# A nanobody against a Flavonifractor Spo0A domain protein

The target is a sporulation initiation factor Spo0A C-terminal domain-containing protein from Flavonifractor: MEIAARLRQLGFPSNYVGFPYLACAISLVQTEPEYLYQVFKCLYPAVATAFQTSAACVERDIRTLLCAYWRSGGQPLLQAISPRPLTARPTVSELIALLSGYFQDVGDL

The starting nanobody, numbered sequentially rather than by an antibody scheme: DVQLVESGGGLVQPGGSLRLSCAASESDGSMEIMAWYRQGPGEQRELVAVIMYDSRHGYADSVKGRFTISRDNAKNMVYLLMSNLRPEDTAVYYCNRLFGEPWGQGTQVTVSS

Predicted starting complex, target first:
Amino acid sequence: MEIAARLRQLGFPSNYVGFPYLACAISLVQTEPEYLYQVFKCLYPAVATAFQTSAACVERDIRTLLCAYWRSGGQPLLQAISPRPLTARPTVSELIALLSGYFQDVGDL
Amino acid sequence: DVQLVESGGGLVQPGGSLRLSCAASESDGSMEIMAWYRQGPGEQRELVAVIMYDSRHGYADSVKGRFTISRDNAKNMVYLLMSNLRPEDTAVYYCNRLFGEPWGQGTQVTVSS
């Protein structure tokens, strides 16, 4: 199942500009997990190149999506899939990490 | 198709407790992520709690520390233990797969003195 379909199943609104950016970021991290250690230098620029935009726009647009998801009642799901307790809304890089880990776990079956 | 039946609702005083139950007609892969939702009068249905097949779980901030979701996979049951209930918890509570359809009848919880 493709990353975008998995994101829709988790309730992420696909009409946000950041939705395809998030899907791409997760896909890149699944191929090269080291992207998570250098999100601003490597991950966001790689997504930005694919969509002909800037790394700053990628991060901002994913953050806007995350904020919307959190406000619309996404907290319980993010808590459930997080390997550690969530006490606050995750950052964009933390979101990518926890989604990548979750999708890898279900994909290994 | 899996059929889900909610039960255990009722009238309770503030500070009281209730245990909601969700019985599934069968178990299959569609029950990987199960959830409790609620819908108050004139409100939109909101996600209250989720639970994974392996019992990892999460809660909405409004109920964290007061509600406990659990499941018994051998019995195809999902539960919601609600403690320290408040009038704003008054709603119809529904059990479903995460973002699943259709919705059952739900079980009414009313918190009133």
């Amino acid at each position: 199942m493709e990353i975008a379909a998995r994101l829709r199943q988790l309730g992420f609104p696909s009409n946000y500009v950041g939705f395809p950016y998030l899907a791409c970021a997760i896909s890149l991290v699944q191929t090269e997990p080291e992207y998570l250690y250098q999100v601003f230098k490597c991950l966001y620029p790689a997504v930005a190149t694919a969509f002909q935009t800037s790394a700053a726009c990628v991060e901002r647009d994913i953050r806007t999506l995350l904020c919307a998801y959190w406000r619309s009642g996404g907290q319980p799901l993010l808590q459930a899939i997080s390997p550690r307790p969530l006490t606050a809304r995750p950052t964009v890089s933390e979101l990518i990490a926890l989604l990548s880990g979750y999708f890898q776990d279900v994909g290994d079956l | 198709d899996v059929q889900l039946v909610e039960s255990g609702g009722g009238l309770v005083q503030p500070g009281g407790s209730l245990r909601l139950s969700c019985a599934a007609s069968e178990s299959d892969g569609s029950m990987e992520i199960m959830a409790w939702y609620r819908q108050g009068p004139g409100e939109q249905r909101e996600l209250v709690a989720v639970i994974m097949y392996d019992s990892r779980h999460g809660y909405a901030d409004s109920v964290k520390g007061r509600f406990t979701i659990s499941r018994d996979n051998a019995k195809n049951m999902v539960y919601l233990l609600m403690s320290n209930l408040r009038p704003e918890d008054t709603a119809v509570y529904y059990c479903n797969r995460l973002f699943g359809e259709p919705w059952g009848q739900g079980t009414q919880v009313t918190v009133s003195s």

The site is largely helical and hydrophobic. Initially, binder framework residue Leu47 rests against target Pro76. In CDR2, Val50 covers target Pro76 and Leu77, while Met52 reaches target Ala80, Ile81 and Tyr102. In CDR3, Leu98 meets target Leu77, and Phe99 lies against target Leu10 and Gly11. All structures and binding effects here are computed rather than measured.

## CDR2 and the surface around target Pro76

With Y59F, the predicted affinity for the target stays about where it was. Binder Tyr59 only grazes target Gln75 and Pro76, whereas Phe59 hydrogen-bonds to target Gln79 through its backbone, which requires no particular side chain. The starting design remains the current lead.

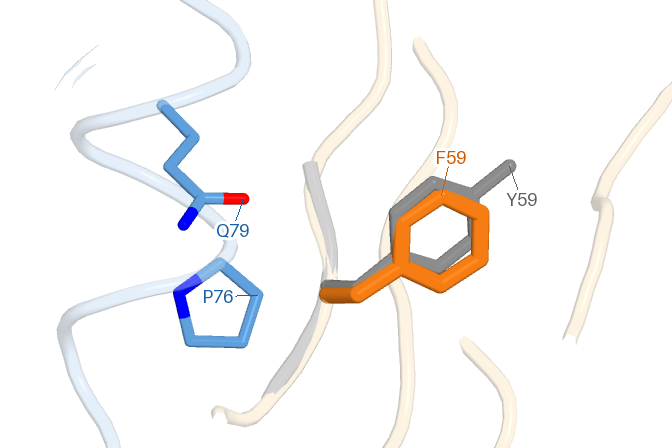
Y59F beside target Pro76 and Gln79, with the old side chain gray, the new one orange and target residues blue. Only one of the repeated predictions is pictured each time, with dashes for its possible hydrogen bonds; a bond that most other predictions lack is treated as absent in the text.

The short version for I33F, M52F, G58T and F99I together: likely worse binding. These swaps replace binder Met52 and Phe99, both packed against the target, and enlarge two residues in light contact. No reliable pose emerges, and no single swap can be blamed.

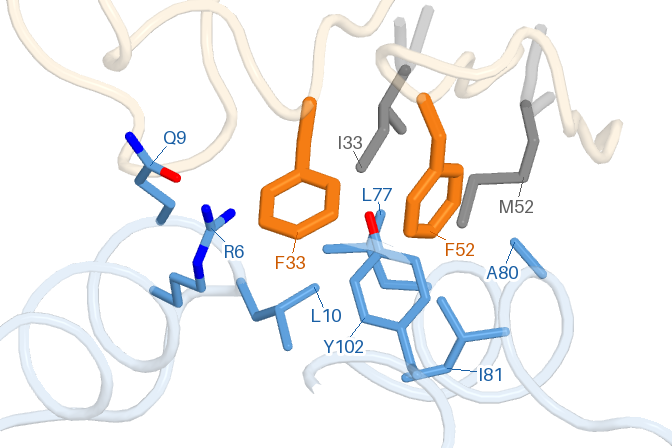
M52F and I33F near target Leu10, Leu77, Ala80, Ile81 and Tyr102.

All told, the variant with V50Y and R56K is predicted to bind more weakly. Its placement is uncertain, but tyrosine may be too large for the space binder Val50 fills against target Pro76 and Leu77.

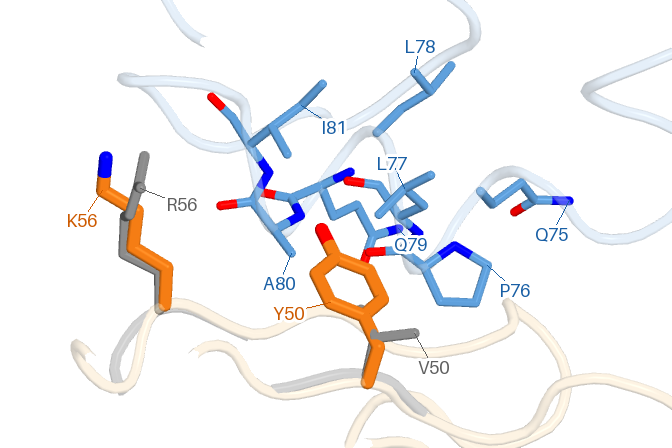
V50Y and R56K, laid onto the earlier pose, along target Gln75 to Ile81.

With V50Y and H57L, predicted affinity falls, again without a dependable pose. Binder His57 only brushes target Gln79 and Ala80, so suspicion rests on the recurring tyrosine. The current lead is unchanged.

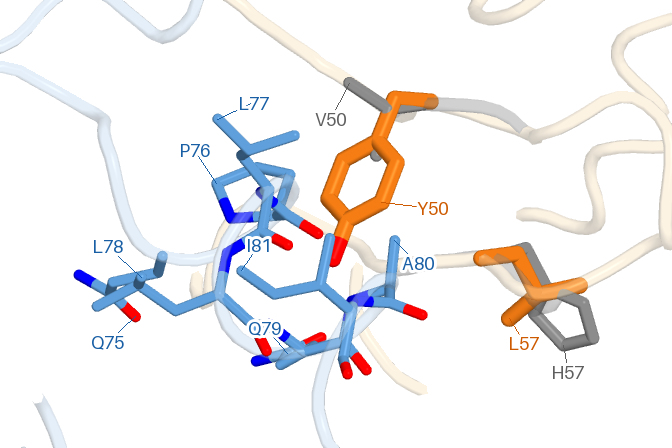
V50Y and H57L, laid onto the earlier pose, along target Gln75 to Ile81.

## CDR3 and the surface around target Leu10

For E32P, I33L, L98G and F99Y together, the verdict is likely worse binding. The complex cannot be modelled with confidence. Glycine removes the binder side chain covering target Leu77, and proline constrains CDR1; either could contribute.

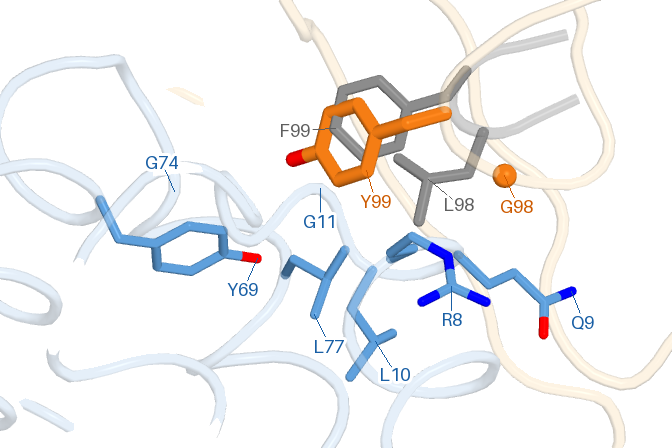
F99Y and L98G near target Gln9, Leu10, Gly11 and Leu77.

The variant with Y59R and F99Y is expected to bind more weakly, and it too lacks a reliable pose. Both this design and the previous one add a hydroxyl to the binder ring lying on target Leu10 and Gly11, a possible cost that neither isolates.

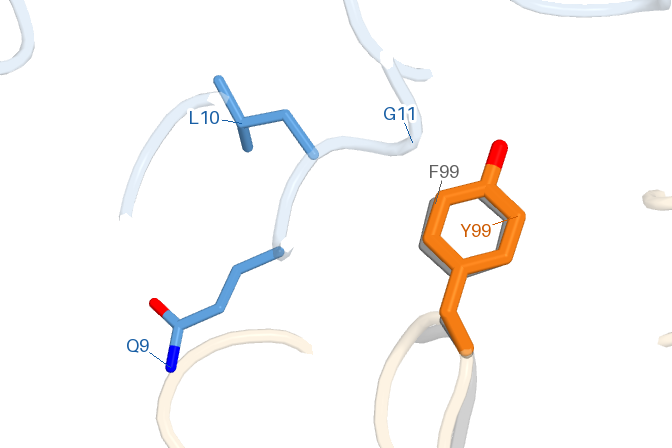
F99Y beside target Gln9, Leu10 and Gly11.

With M52T and F99W, predicted affinity rises sharply. Binder Trp99 keeps contact with target Gly11 and hydrogen-bonds to the backbone of target Leu10, which a phenylalanine side chain cannot do. The smaller Thr52 retains only target Tyr102 among methionine's partners.

Elsewhere, binder Glu32 gains a hydrogen bond to target Tyr102, Arg56 a salt bridge with target Asp105, and Leu98 contact with target Leu10. The benefit may therefore reflect a wider resettling of the interface. Both swaps pass into the current lead.

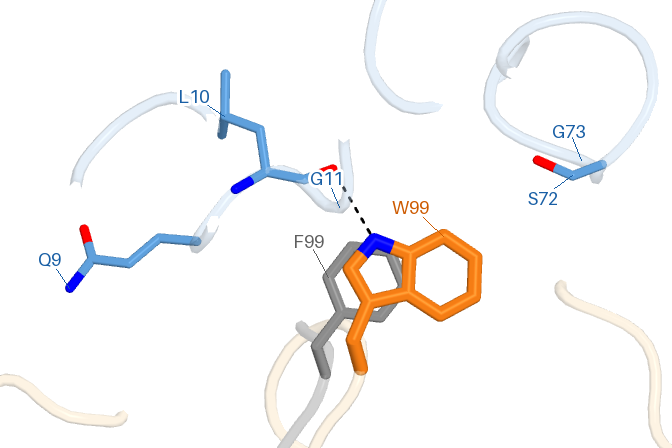
F99W among target Gln9, Leu10, Gly11, Ser72 and Gly73.

## CDR1 and the edge of CDR2

The short version for H57K: likely better binding. Lysine, like histidine, only skims target Gln79 and Ala80, and binder Glu32 loses its hydrogen bond to target Tyr102. The contacts do not explain the gain, but the swap is kept.

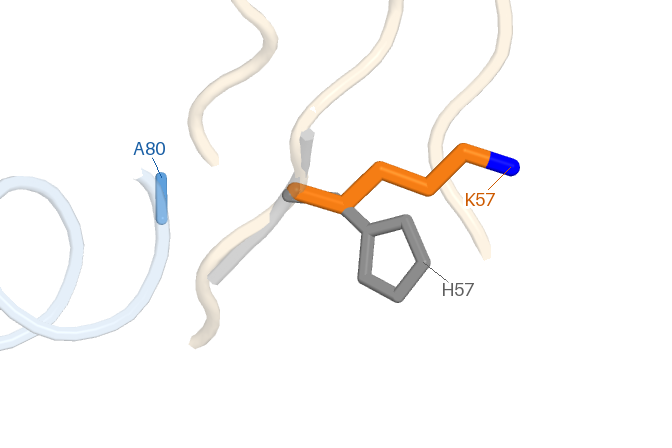
H57K beside target Ala80.

All told, the variant with M31I, I33L, K57T and Y59F is predicted to bind more strongly, and it becomes the current lead. Binder Leu33 reaches target Tyr102 as well as Leu77, perhaps because leucine branches farther from the backbone than isoleucine. Binder position 31 still has no lasting contact, position 57 stays peripheral, and the backbone bond from position 59 to target Gln79, already present, persists.

Binder Glu32 regains its bond to target Tyr102 and lies against the ring, while Val50 picks up target Ala80. In exchange, binder Thr52 and Arg56 lose packing against target Tyr102, and Arg56 against target Ala80. Credit belongs to the swaps as a set.

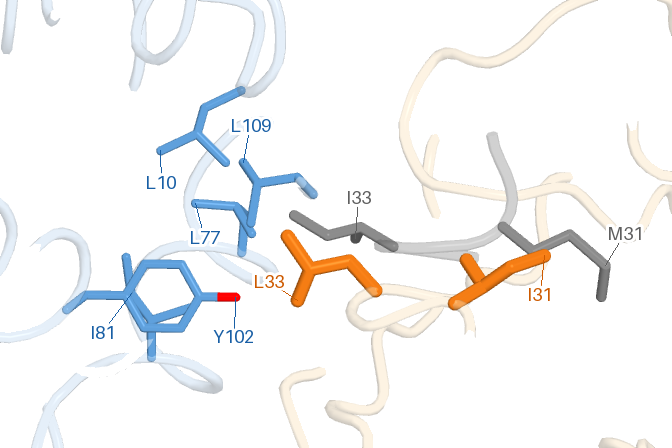
I33L and M31I near target Leu10, Leu77, Ile81, Tyr102 and Leu109.

With L33F, predicted affinity falls steeply. The ring adds target Leu10 and Ile81 to leucine's partners, and binder Arg56 gains a hydrogen bond to the backbone of target Ala80. However, packing is lost between binder Glu32 and target Tyr102, and between binder Val50 and target Ala80. The larger residue may win its contacts at its neighbours' expense, and Leu33 stays.

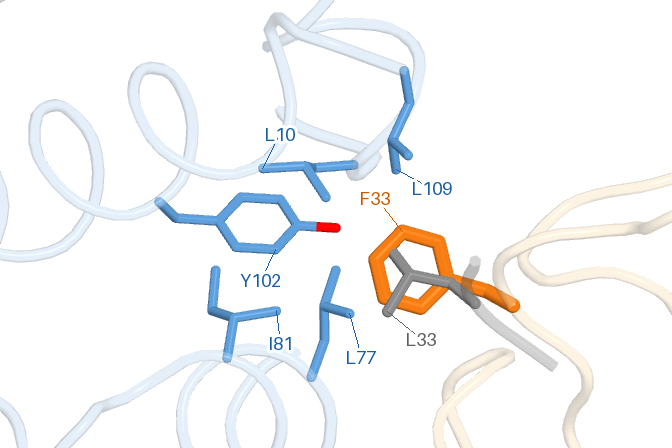
L33F among target Leu10, Leu77, Ile81, Tyr102 and Leu109.

For E32M with G58A, the verdict is likely much worse binding, with no trustworthy pose. Methionine cannot reproduce the hydrogen bond from binder Glu32 to target Tyr102. Alanine adds a methyl where binder Gly58 passes close to target Pro76, Gln79 and Ala80. Either could be responsible.

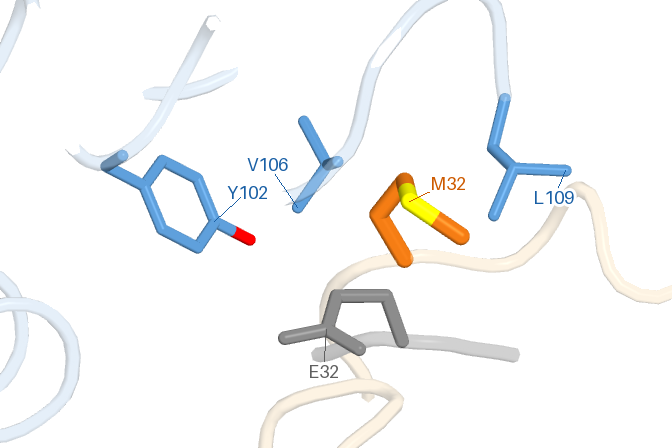
E32M near target Tyr102, Val106 and Leu109.

## CDR2 along the target helix

The variant with R56I and G58M is expected to bind far more weakly and cannot be placed reliably. Binder Arg56 lies against target Ile81 and hydrogen-bonds to its backbone, whereas isoleucine has no side-chain donor. Methionine may also crowd the helix.

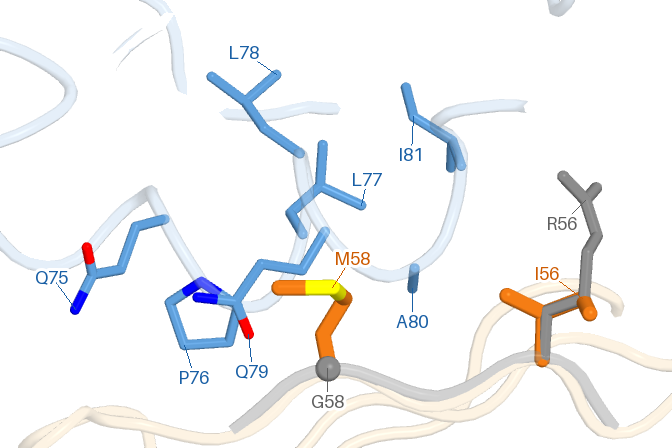
R56I and G58M, laid onto the earlier pose, along target Gln75 to Ile81.

With G58T and L98D, predicted affinity drops sharply, and the pose is uncertain. Binder Leu98 covers target Leu10 and Leu77, where burying a charge would probably be costly. Losing binder Gly58 offers a second explanation.

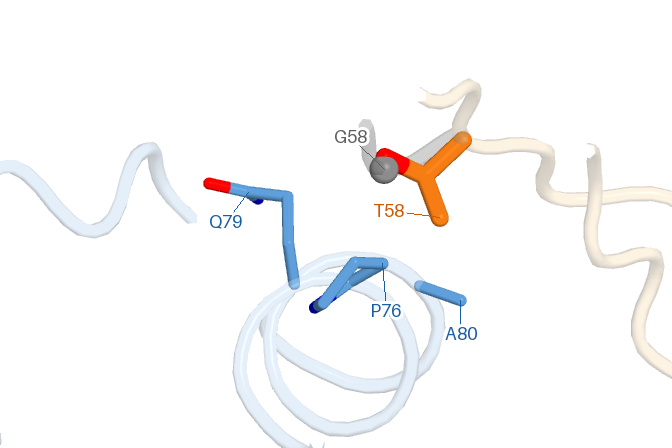
G58T beside target Pro76, Gln79 and Ala80.

The short version for V50I: likely much worse binding. Binder Val50 sits against target Pro76, Leu77 and Ala80, and one added carbon leaves no convincing pose. This isolated swap suggests a tight size limit, consistent with both tyrosine designs.

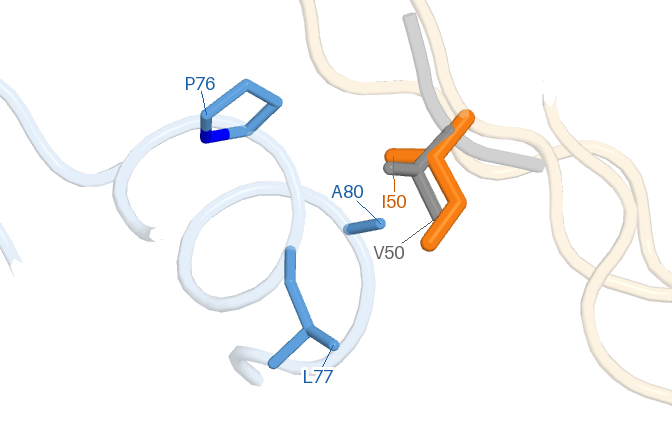
V50I beside target Pro76, Leu77 and Ala80.

All told, the variant with I31R and G58L is predicted to bind far more weakly, without a dependable pose. Binder Ile31 has no persistent target contact, so crowding at position 58 seems the likelier cause. The current lead is unchanged.

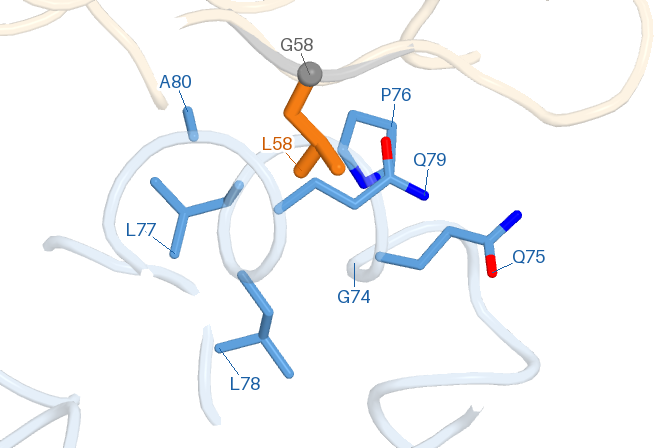
G58L, laid onto the earlier pose, along target Gly74 to Ala80.

## Polar contacts around the hydrophobic centre

With T57Y and W99N, predicted affinity rises. Binder Asn99 gives up tryptophan's packing against target Leu10 but hydrogen-bonds to the backbones of both target Gln9 and Leu10. A small amide plausibly suits the exposed backbone where this helix ends. Binder Tyr57 still only grazes target Gln79 and Ala80, though it may contribute. Both swaps enter the current lead.

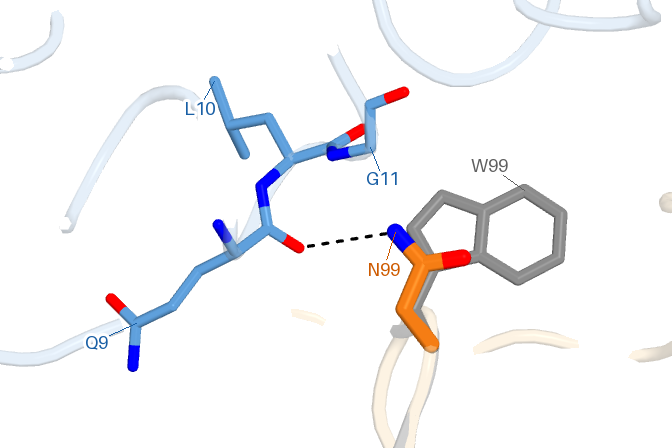
W99N beside target Gln9, Leu10 and Gly11.

For E32M, T52D, F59H and N99V together, the verdict is likely much worse binding. No reliable pose emerges. The swaps remove side chains that hydrogen-bond to target Tyr102, Gln9 and Leu10, and put a charge where binder Thr52 meets target Ala80. Any of these could matter, and none is kept.

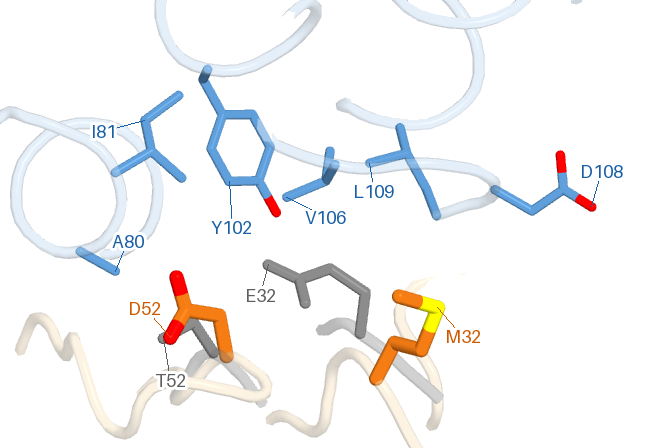
E32M and T52D, laid onto the earlier pose, near target Ala80, Ile81, Tyr102, Val106 and Leu109.

## The interface as a whole

The best design carries M31I, I33L, M52T, H57Y, Y59F and F99N relative to the start. It has a confidently modelled interface and far better predicted binding.

Its sequence: DVQLVESGGGLVQPGGSLRLSCAASESDGSIELMAWYRQGPGEQRELVAVITYDSRYGFADSVKGRFTISRDNAKNMVYLLMSNLRPEDTAVYYCNRLNGEPWGQGTQVTVSS

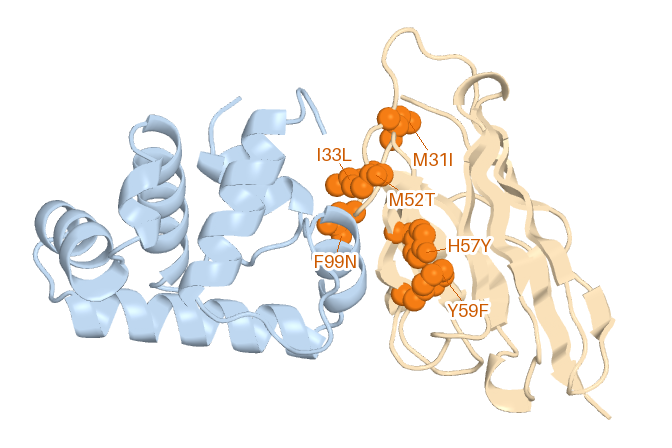
The final complex, with the target pale blue, the binder pale orange and side chains that differ from the start as orange spheres.

The predictions favor a centre of modest aliphatic side chains. Binder Leu33, Leu47, Val50 and Leu98 cover target Leu10, Pro76, Leu77, Ala80 and Tyr102, with the small, uncharged Thr52 alongside.

Around that centre, they favor hydrogen bonds: binder Glu32 to target Tyr102, Arg56 to the backbone of target Ile81, and the backbone of Phe59 to target Gln79. Binder position 99 appears to suit a donor that reaches the backbone of target Leu10, as tryptophan and asparagine do; designs with tyrosine there fare worse. Binder position 57 accepts varied side chains.

The clearest thing to avoid is extra bulk at binder positions 33 and 50, where single swaps sharply weaken predicted binding. Every design replacing binder Gly58, Glu32 or Leu98 also fares worse, although always in company with other swaps, so the predictions favor keeping them without establishing what each is worth.